User: How does an antibody grip a surface where greasy side chains sit beside acidic ones? That is the problem at this site on the ligand binding domain of a MmyB-like transcription regulator from Curtobacterium.

The target sequence is: MPWDRTSDAAFDEQVGSLPDATIVIDRYLDIVAANPLAEALSGALTVGSNLARSMFLDPVLHVTVDDWEHHAAVTVAALRGEVRAHPADRRYVDVVGELMTRSSWFVGDWVRTPLAVPPTSVIAFEHPTVGALTLRFVRLRRPSDEYVFVMWTGANRASIVALHQLSRLISQTPTSTTS

The starting Fv, with heavy chain (HC) and light chain (LC), is: VH: QVQLQQSDAELVKPGASVKISCKASGYTSDSRDFHWAKQKPEQGLEWIGYIKLEKGERKYNEKFKGKATLTADKSSSTAYMQLNSLTSEDSAVYFCKRKTTMHWGQGTTLTVSS VL: DIQMTQSPASLSVSVGETVTITCRASENLYNVIAWYQQKQGKSPQLLVYAGYVRRDGVPSRFSGSGSGTQYSLKINSLQSEDFGSYYCQHFMKRPETFGGGTRLEIK

Structure prediction before any mutation:
Amino acid sequence: MPWDRTSDAAFDEQVGSLPDATIVIDRYLDIVAANPLAEALSGALTVGSNLARSMFLDPVLHVTVDDWEHHAAVTVAALRGEVRAHPADRRYVDVVGELMTRSSWFVGDWVRTPLAVPPTSVIAFEHPTVGALTLRFVRLRRPSDEYVFVMWTGANRASIVALHQLSRLISQTPTSTTS
Amino acid sequence: QVQLQQSDAELVKPGASVKISCKASGYTSDSRDFHWAKQKPEQGLEWIGYIKLEKGERKYNEKFKGKATLTADKSSSTAYMQLNSLTSEDSAVYFCKRKTTMHWGQGTTLTVSS
Amino acid sequence: DIQMTQSPASLSVSVGETVTITCRASENLYNVIAWYQQKQGKSPQLLVYAGYVRRDGVPSRFSGSGSGTQYSLKINSLQSEDFGSYYCQHFMKRPETFGGGTRLEIK
Repeated sequence: MPWDRTSDAAFDEQVGSLPDATIVIDRYLDIVAANPLAEALSGALTVGSNLARSMFLDPVLHVTVDDWEHHAAVTVAALRGEVRAHPADRRYVDVVGELMTRSSWFVGDWVRTPLAVPPTSVIAFEHPTVGALTLRFVRLRRPSDEYVFVMWTGANRASIVALHQLSRLISQTPTSTTS
Repeated sequence: QVQLQQSDAELVKPGASVKISCKASGYTSDSRDFHWAKQKPEQGLEWIGYIKLEKGERKYNEKFKGKATLTADKSSSTAYMQLNSLTSEDSAVYFCKRKTTMHWGQGTTLTVSS
Repeated sequence: DIQMTQSPASLSVSVGETVTITCRASENLYNVIAWYQQKQGKSPQLLVYAGYVRRDGVPSRFSGSGSGTQYSLKINSLQSEDFGSYYCQHFMKRPETFGGGTRLEIK
């Protein structure tokens, strides 16, 4: 079964063709695909990372993300929704158990009444290369699919320009001279 | 290129009120929260509170509840702090700052003198 | 409230020496802490955030470290322009309190 339809390569191709910064997450909030622009936005948006772990355990995000408390609470709400929907799934014990042990914020958010998880929102943060960014993002889930596509765009002209600058920096990677 | 420009120094009498402004420029229009801090001469810094530019959500250090009132104008990207019932203990430099960039305004010196 | 105890309160040292300033918190900060330098008459300027990340343009002689409740700012090979006051601040919960400050004087 080396050609199974669950291959991350299929998601990599889909998001790699998109012009906007895009990731795909599974129901554990693990990132299973990310295009280069998404990875350039944050180290937290790389394949193999977990959005909940990054939100609560990465002090850079805590410090540089505007209204971090709100985004942290929404992340917990998303995770709790999945845990309630799949109570027998032991993989959630690992994610939740680590965060309960390592983050007092996670503990506090976990026991509170969850916020709604909005399909669209805005996030503002300080980027180490291009400065302040205000981005609009959407969460897209097909009805029968456990995966969520998350896509970011500039919420204002300055952020649109900064994203274009970041995209240009990515494209300046050295190439082999075979022609 | 981020700049926080605060209003000029104030000299006021005890019992008066003052309103200090902090205007953000060079930011995107979605500057979300402004934080305020107090520094008395030769002393440490105290966190006063914050206000979110959108919808005006605010929180205060308990020490400053009743003393400080935070407001904001989203259209001008300006935050305001009103200080009431001034005493000599309120004489200080007041800073606004942005948490995400850790950028500080230049400070506004308030002198309360009879 | 998280109490922040910064030490030393003041320090007199010579150019070229190494200085360590510490902040102790009453609760775990998880590296959600920043360090500032403040010159007399000026606003504080960010040196280090997230416990250990230097702001762009800050000389490499400045470094932050720590975990749990104890954090340090180290200045190697002190320069004459390093005079001033230094503060830590946490962002773990409200109020986002500051350390009491360290006044660094060069002899």

Reply: It has to cover nonpolar patches without stranding charges away from water. All structures and binding outcomes here are computed predictions, not assay results. Numbering is sequential along each chain, and residues without HC or LC belong to the target.

User: HC Arg32, in CDR-H1, only grazes Asp66. Is the HC Arg32Ile mutant a weaker or stronger partner for the target?

Reply: Apparently neither, in the predictions. Isoleucine also grazes Asp66, so the arginine's charge probably contributes little. The starting design remains the running best.

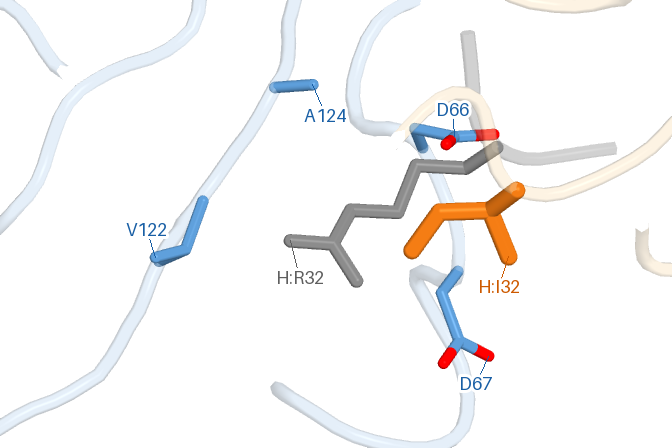
HC Arg32Ile near Asp66, Asp67, Val122 and Ala124, with the old side chain gray, the new one orange and target residues blue. Dashes in these pictures mark polar contacts in a single prediction; a bond that most other predictions lack is treated as absent in the text.

User: LC Lys93, in CDR-L3, brushes Trp105. Tell me whether LC Lys93Glu leaves binding better or worse than the running best.

Reply: Worse, as modelled. Glutamate brushes Trp105 too, so the contacts don't explain the loss. An added negative charge may be unwelcome near this acidic site.

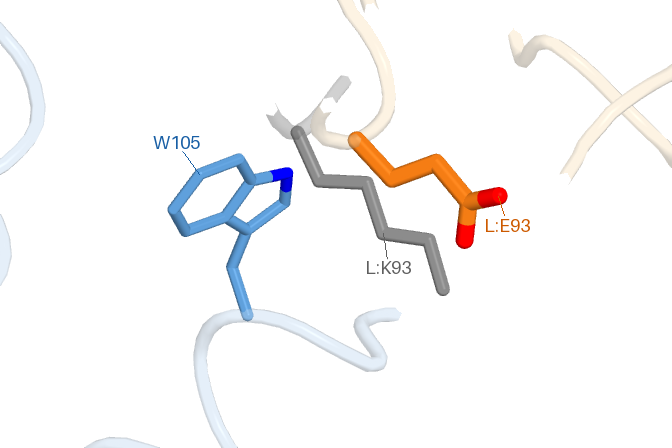
LC Lys93Glu beside Trp105.

User: LC Asn31, in CDR-L1, rests against Pro59. Where does LC Asn31Met land relative to the running best?

Reply: Below it in predicted binding. Methionine still rests against Pro59 but finds no new partner. Its longer, more flexible side chain may cost more to hold in place.

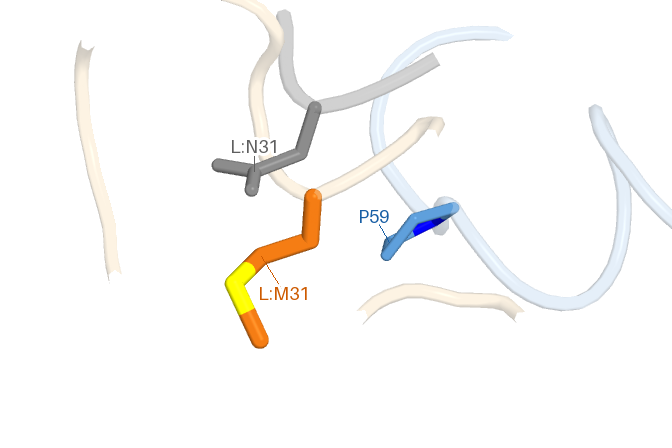
LC Asn31Met beside Pro59.

User: Next door, LC Val32 sits against Pro59 and His62. Is LC Val32Pro a weaker or stronger partner?

Reply: Much weaker, the predictions suggest. The mutant cannot be placed reliably on the target, so its contacts are unknown. Proline restricts the backbone and removes an amide hydrogen, which could distort CDR-L1.

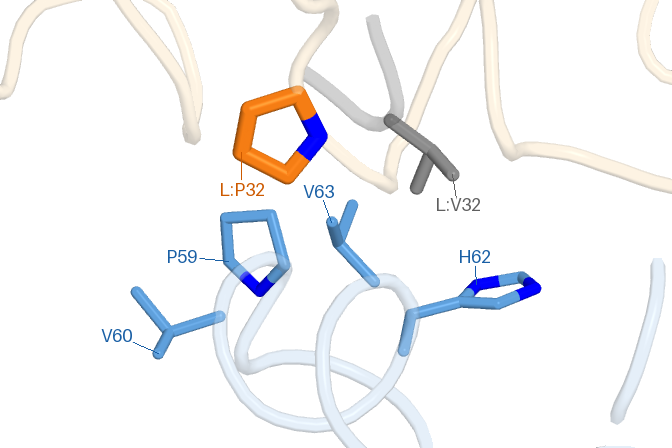
LC Val32Pro, laid onto the earlier design's pose, with Pro59, Val60, His62 and Val63.

User: LC Tyr49, a framework residue, covers Val63 and Thr64. Does LC Tyr49His leave binding better or worse?

Reply: Worse, by prediction. Histidine keeps Val63 but loses Thr64. The smaller, more polar ring probably covers this patch less well.

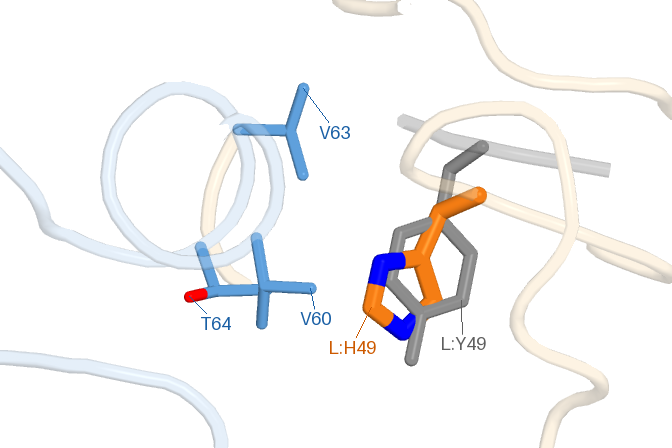
LC Tyr49His with Val60, Val63 and Thr64.

User: HC Lys99, in CDR-H3, lightly touches His62 and Val63. Where does HC Lys99Tyr land?

Reply: Below the running best, as computed. Yet tyrosine hydrogen-bonds to the His62 backbone, HC Arg32 gains a salt bridge with Asp66, and LC Tyr30 gains a hydrogen bond to the Arg102 backbone. These gains don't explain the result; losing a positive charge or accommodating a rigid ring may outweigh them.

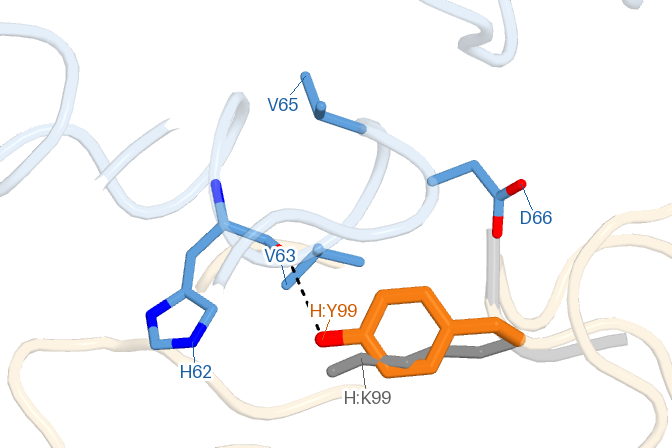
HC Lys99Tyr with His62, Val63, Val65 and Asp66.

User: Back to HC Arg32 and its glancing contact with Asp66. Is HC Arg32Asn a weaker or stronger partner?

Reply: Neither, the predictions indicate. Asparagine makes the same glancing contact. Charged, nonpolar and neutral polar side chains fare alike, suggesting a tolerant position.

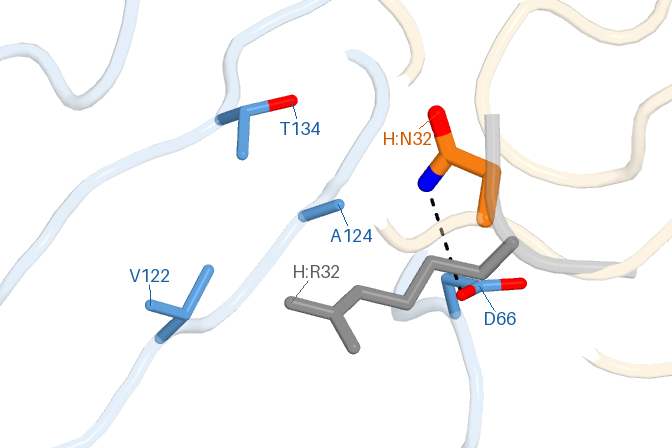
HC Arg32Asn with Asp66, Val122, Ala124 and Thr134.

User: LC Val53, in CDR-L2, just reaches Val60. Tell me whether LC Val53Ile leaves binding better or worse.

Reply: Worse, as modelled, although isoleucine makes fuller contact with Val60. That leaves the loss unexplained, unless the extra bulk disturbs nearby packing. The starting design is still the running best.

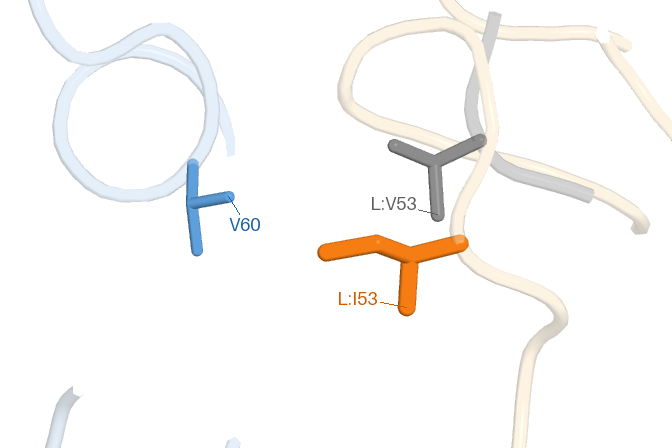
LC Val53Ile beside Val60.

User: LC Met92, in CDR-L3, lies against Trp105 and hydrogen-bonds to it through its own backbone. Where does LC Met92Tyr land relative to the running best?

Reply: Above it in predicted binding, so this substitution is carried forward. Tyrosine lies against both His62 and Trp105, and its backbone hydrogen-bonds to both. Its side chain also hydrogen-bonds to Ser104 and the Trp105 backbone. Elsewhere, HC Asp30 gains a hydrogen bond to Asn156, and HC Lys99 to the His62 backbone. A ring with a hydroxyl probably suits this spot because it serves aromatic and polar neighbors at once.

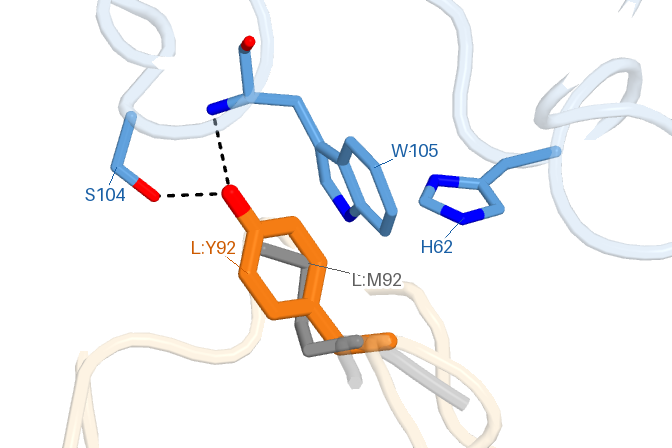
LC Met92Tyr with His62, Ser104 and Trp105.

User: HC Ser31, in CDR-H1, has no consistent contact with the target. Is HC Ser31Tyr a weaker or stronger partner?

Reply: Apparently neither, by prediction, and serine stays. Tyrosine finds no lasting partner either. The hydrogen bond from HC Asp30 to Asn156 disappears, which suggests it matters little.

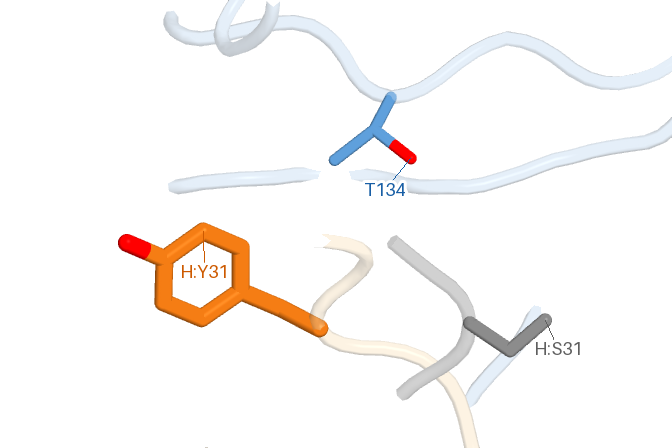
HC Ser31Tyr near Thr134, with the old binder laid onto the new pose.

User: LC Tyr52, in CDR-L2, makes no persistent contact with the target. Does LC Tyr52Ile leave binding better or worse?

Reply: Neither; predicted binding looks about equal, and tyrosine stays. Isoleucine also fails to engage the target, so this position probably lies outside the working interface.

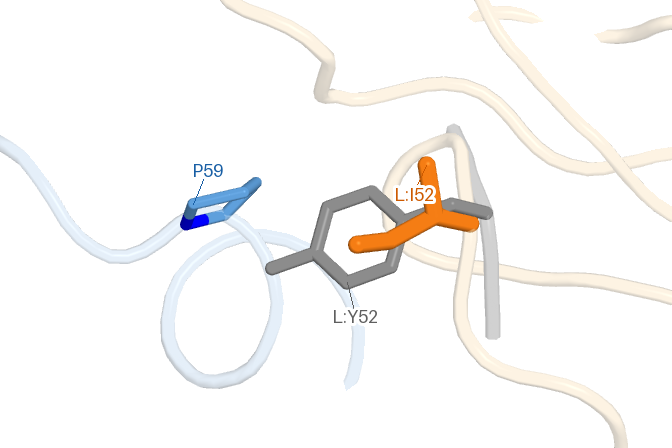
LC Tyr52Ile near Pro59.

User: LC Phe91, in CDR-L3, starts out against Val63, but in the running best it only skims His62. Where does LC Phe91Leu land?

Reply: Above the running best, as computed, so it is kept alongside LC Met92Tyr. Leucine restores the contact with Val63, and HC Thr28 comes to rest against Asn156. A smaller, branched side chain may fit better now that LC Tyr92 is next door.

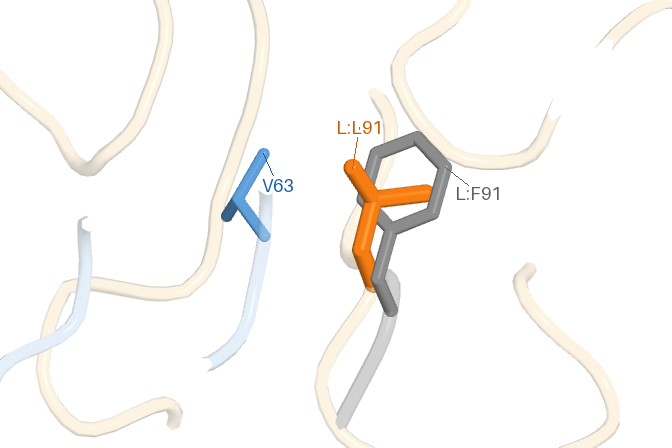
LC Phe91Leu beside Val63.

User: LC Arg94, in CDR-L3, forms a salt bridge with Glu69. Is LC Arg94Tyr a weaker or stronger partner?

Reply: Neither, the predictions suggest, and arginine stays. Tyrosine only brushes Glu69, so the salt bridge is gone at little apparent cost. Such pairs can yield little net benefit because both charges must shed water.

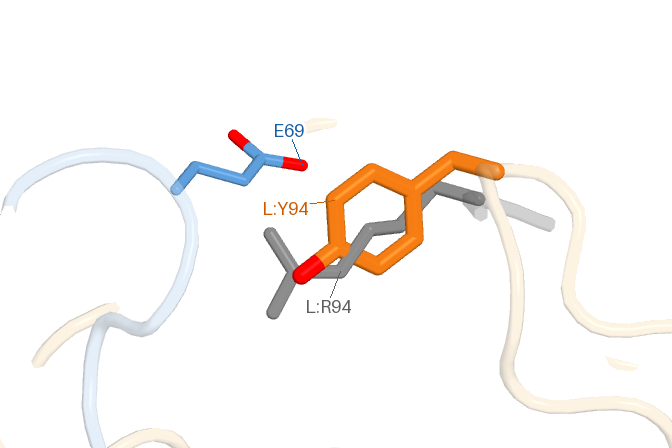
LC Arg94Tyr beside Glu69.

User: HC Thr100, in CDR-H3, sits against Thr64 and Glu126. Tell me whether HC Thr100Tyr leaves binding better or worse.

Reply: Neither; modelled binding is about equal, and threonine stays. Tyrosine keeps those contacts and reaches Val63, while HC Thr28 loses touch with Asn156. The gain and loss may cancel, or both may be minor.

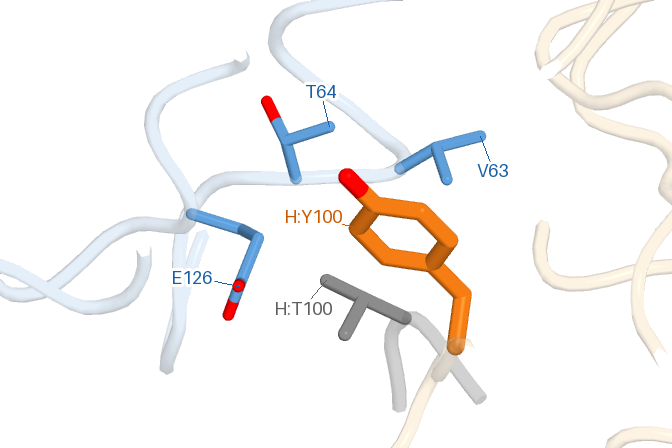
HC Thr100Tyr with Val63, Thr64 and Glu126.

User: Which design is best overall?

Reply: The one carrying LC Met92Tyr and LC Phe91Leu. Its predicted binding is far better than the starting design's, and its interface is modelled with confidence.

Its sequence is: VH: QVQLQQSDAELVKPGASVKISCKASGYTSDSRDFHWAKQKPEQGLEWIGYIKLEKGERKYNEKFKGKATLTADKSSSTAYMQLNSLTSEDSAVYFCKRKTTMHWGQGTTLTVSS VL: DIQMTQSPASLSVSVGETVTITCRASENLYNVIAWYQQKQGKSPQLLVYAGYVRRDGVPSRFSGSGSGTQYSLKINSLQSEDFGSYYCQHLYKRPETFGGGTRLEIK

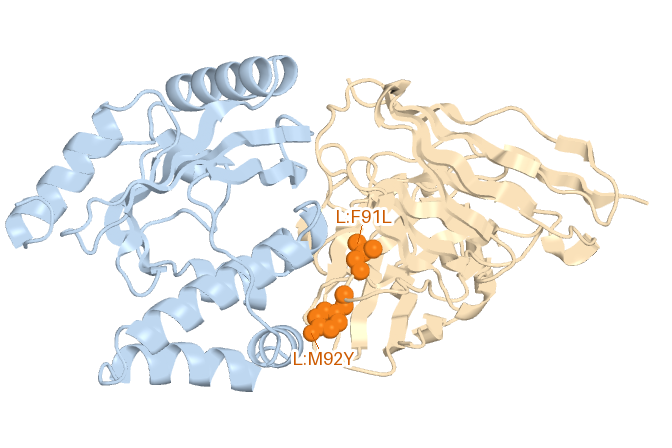
The final complex, with the target pale blue, the binder pale orange and side chains that differ from the start as orange spheres.

User: What does this target want from a binder?

Reply: The predictions favor a close light-chain fit along the helical stretch from Pro59 to Thr64, extending to Trp105. That means compact residues at LC Asn31 and LC Val32 against Pro59, a broad ring at LC Tyr49 over Val63 and Thr64, and an aliphatic LC Leu91 against Val63. LC Tyr92 supplies a ring for His62 and Trp105 and a hydroxyl for Ser104. LC Ala50 also meets Pro59 and Val60, though no mutant tests it.

The heavy chain answers the acids, with HC Lys52 pairing with Asp67 and HC Arg98 with Asp66 and Glu126, again untested. The predictions favor keeping HC Lys99 and LC Lys93, while HC positions 31, 32 and 100 and LC positions 52 and 94 tolerate the substitutions tried.

They disfavor proline at LC Val32 above all, and also glutamate at LC Lys93, histidine at LC Tyr49, tyrosine at HC Lys99, and the larger side chains tried at LC Asn31 and LC Val53. Added contact alone does not ensure better predicted binding.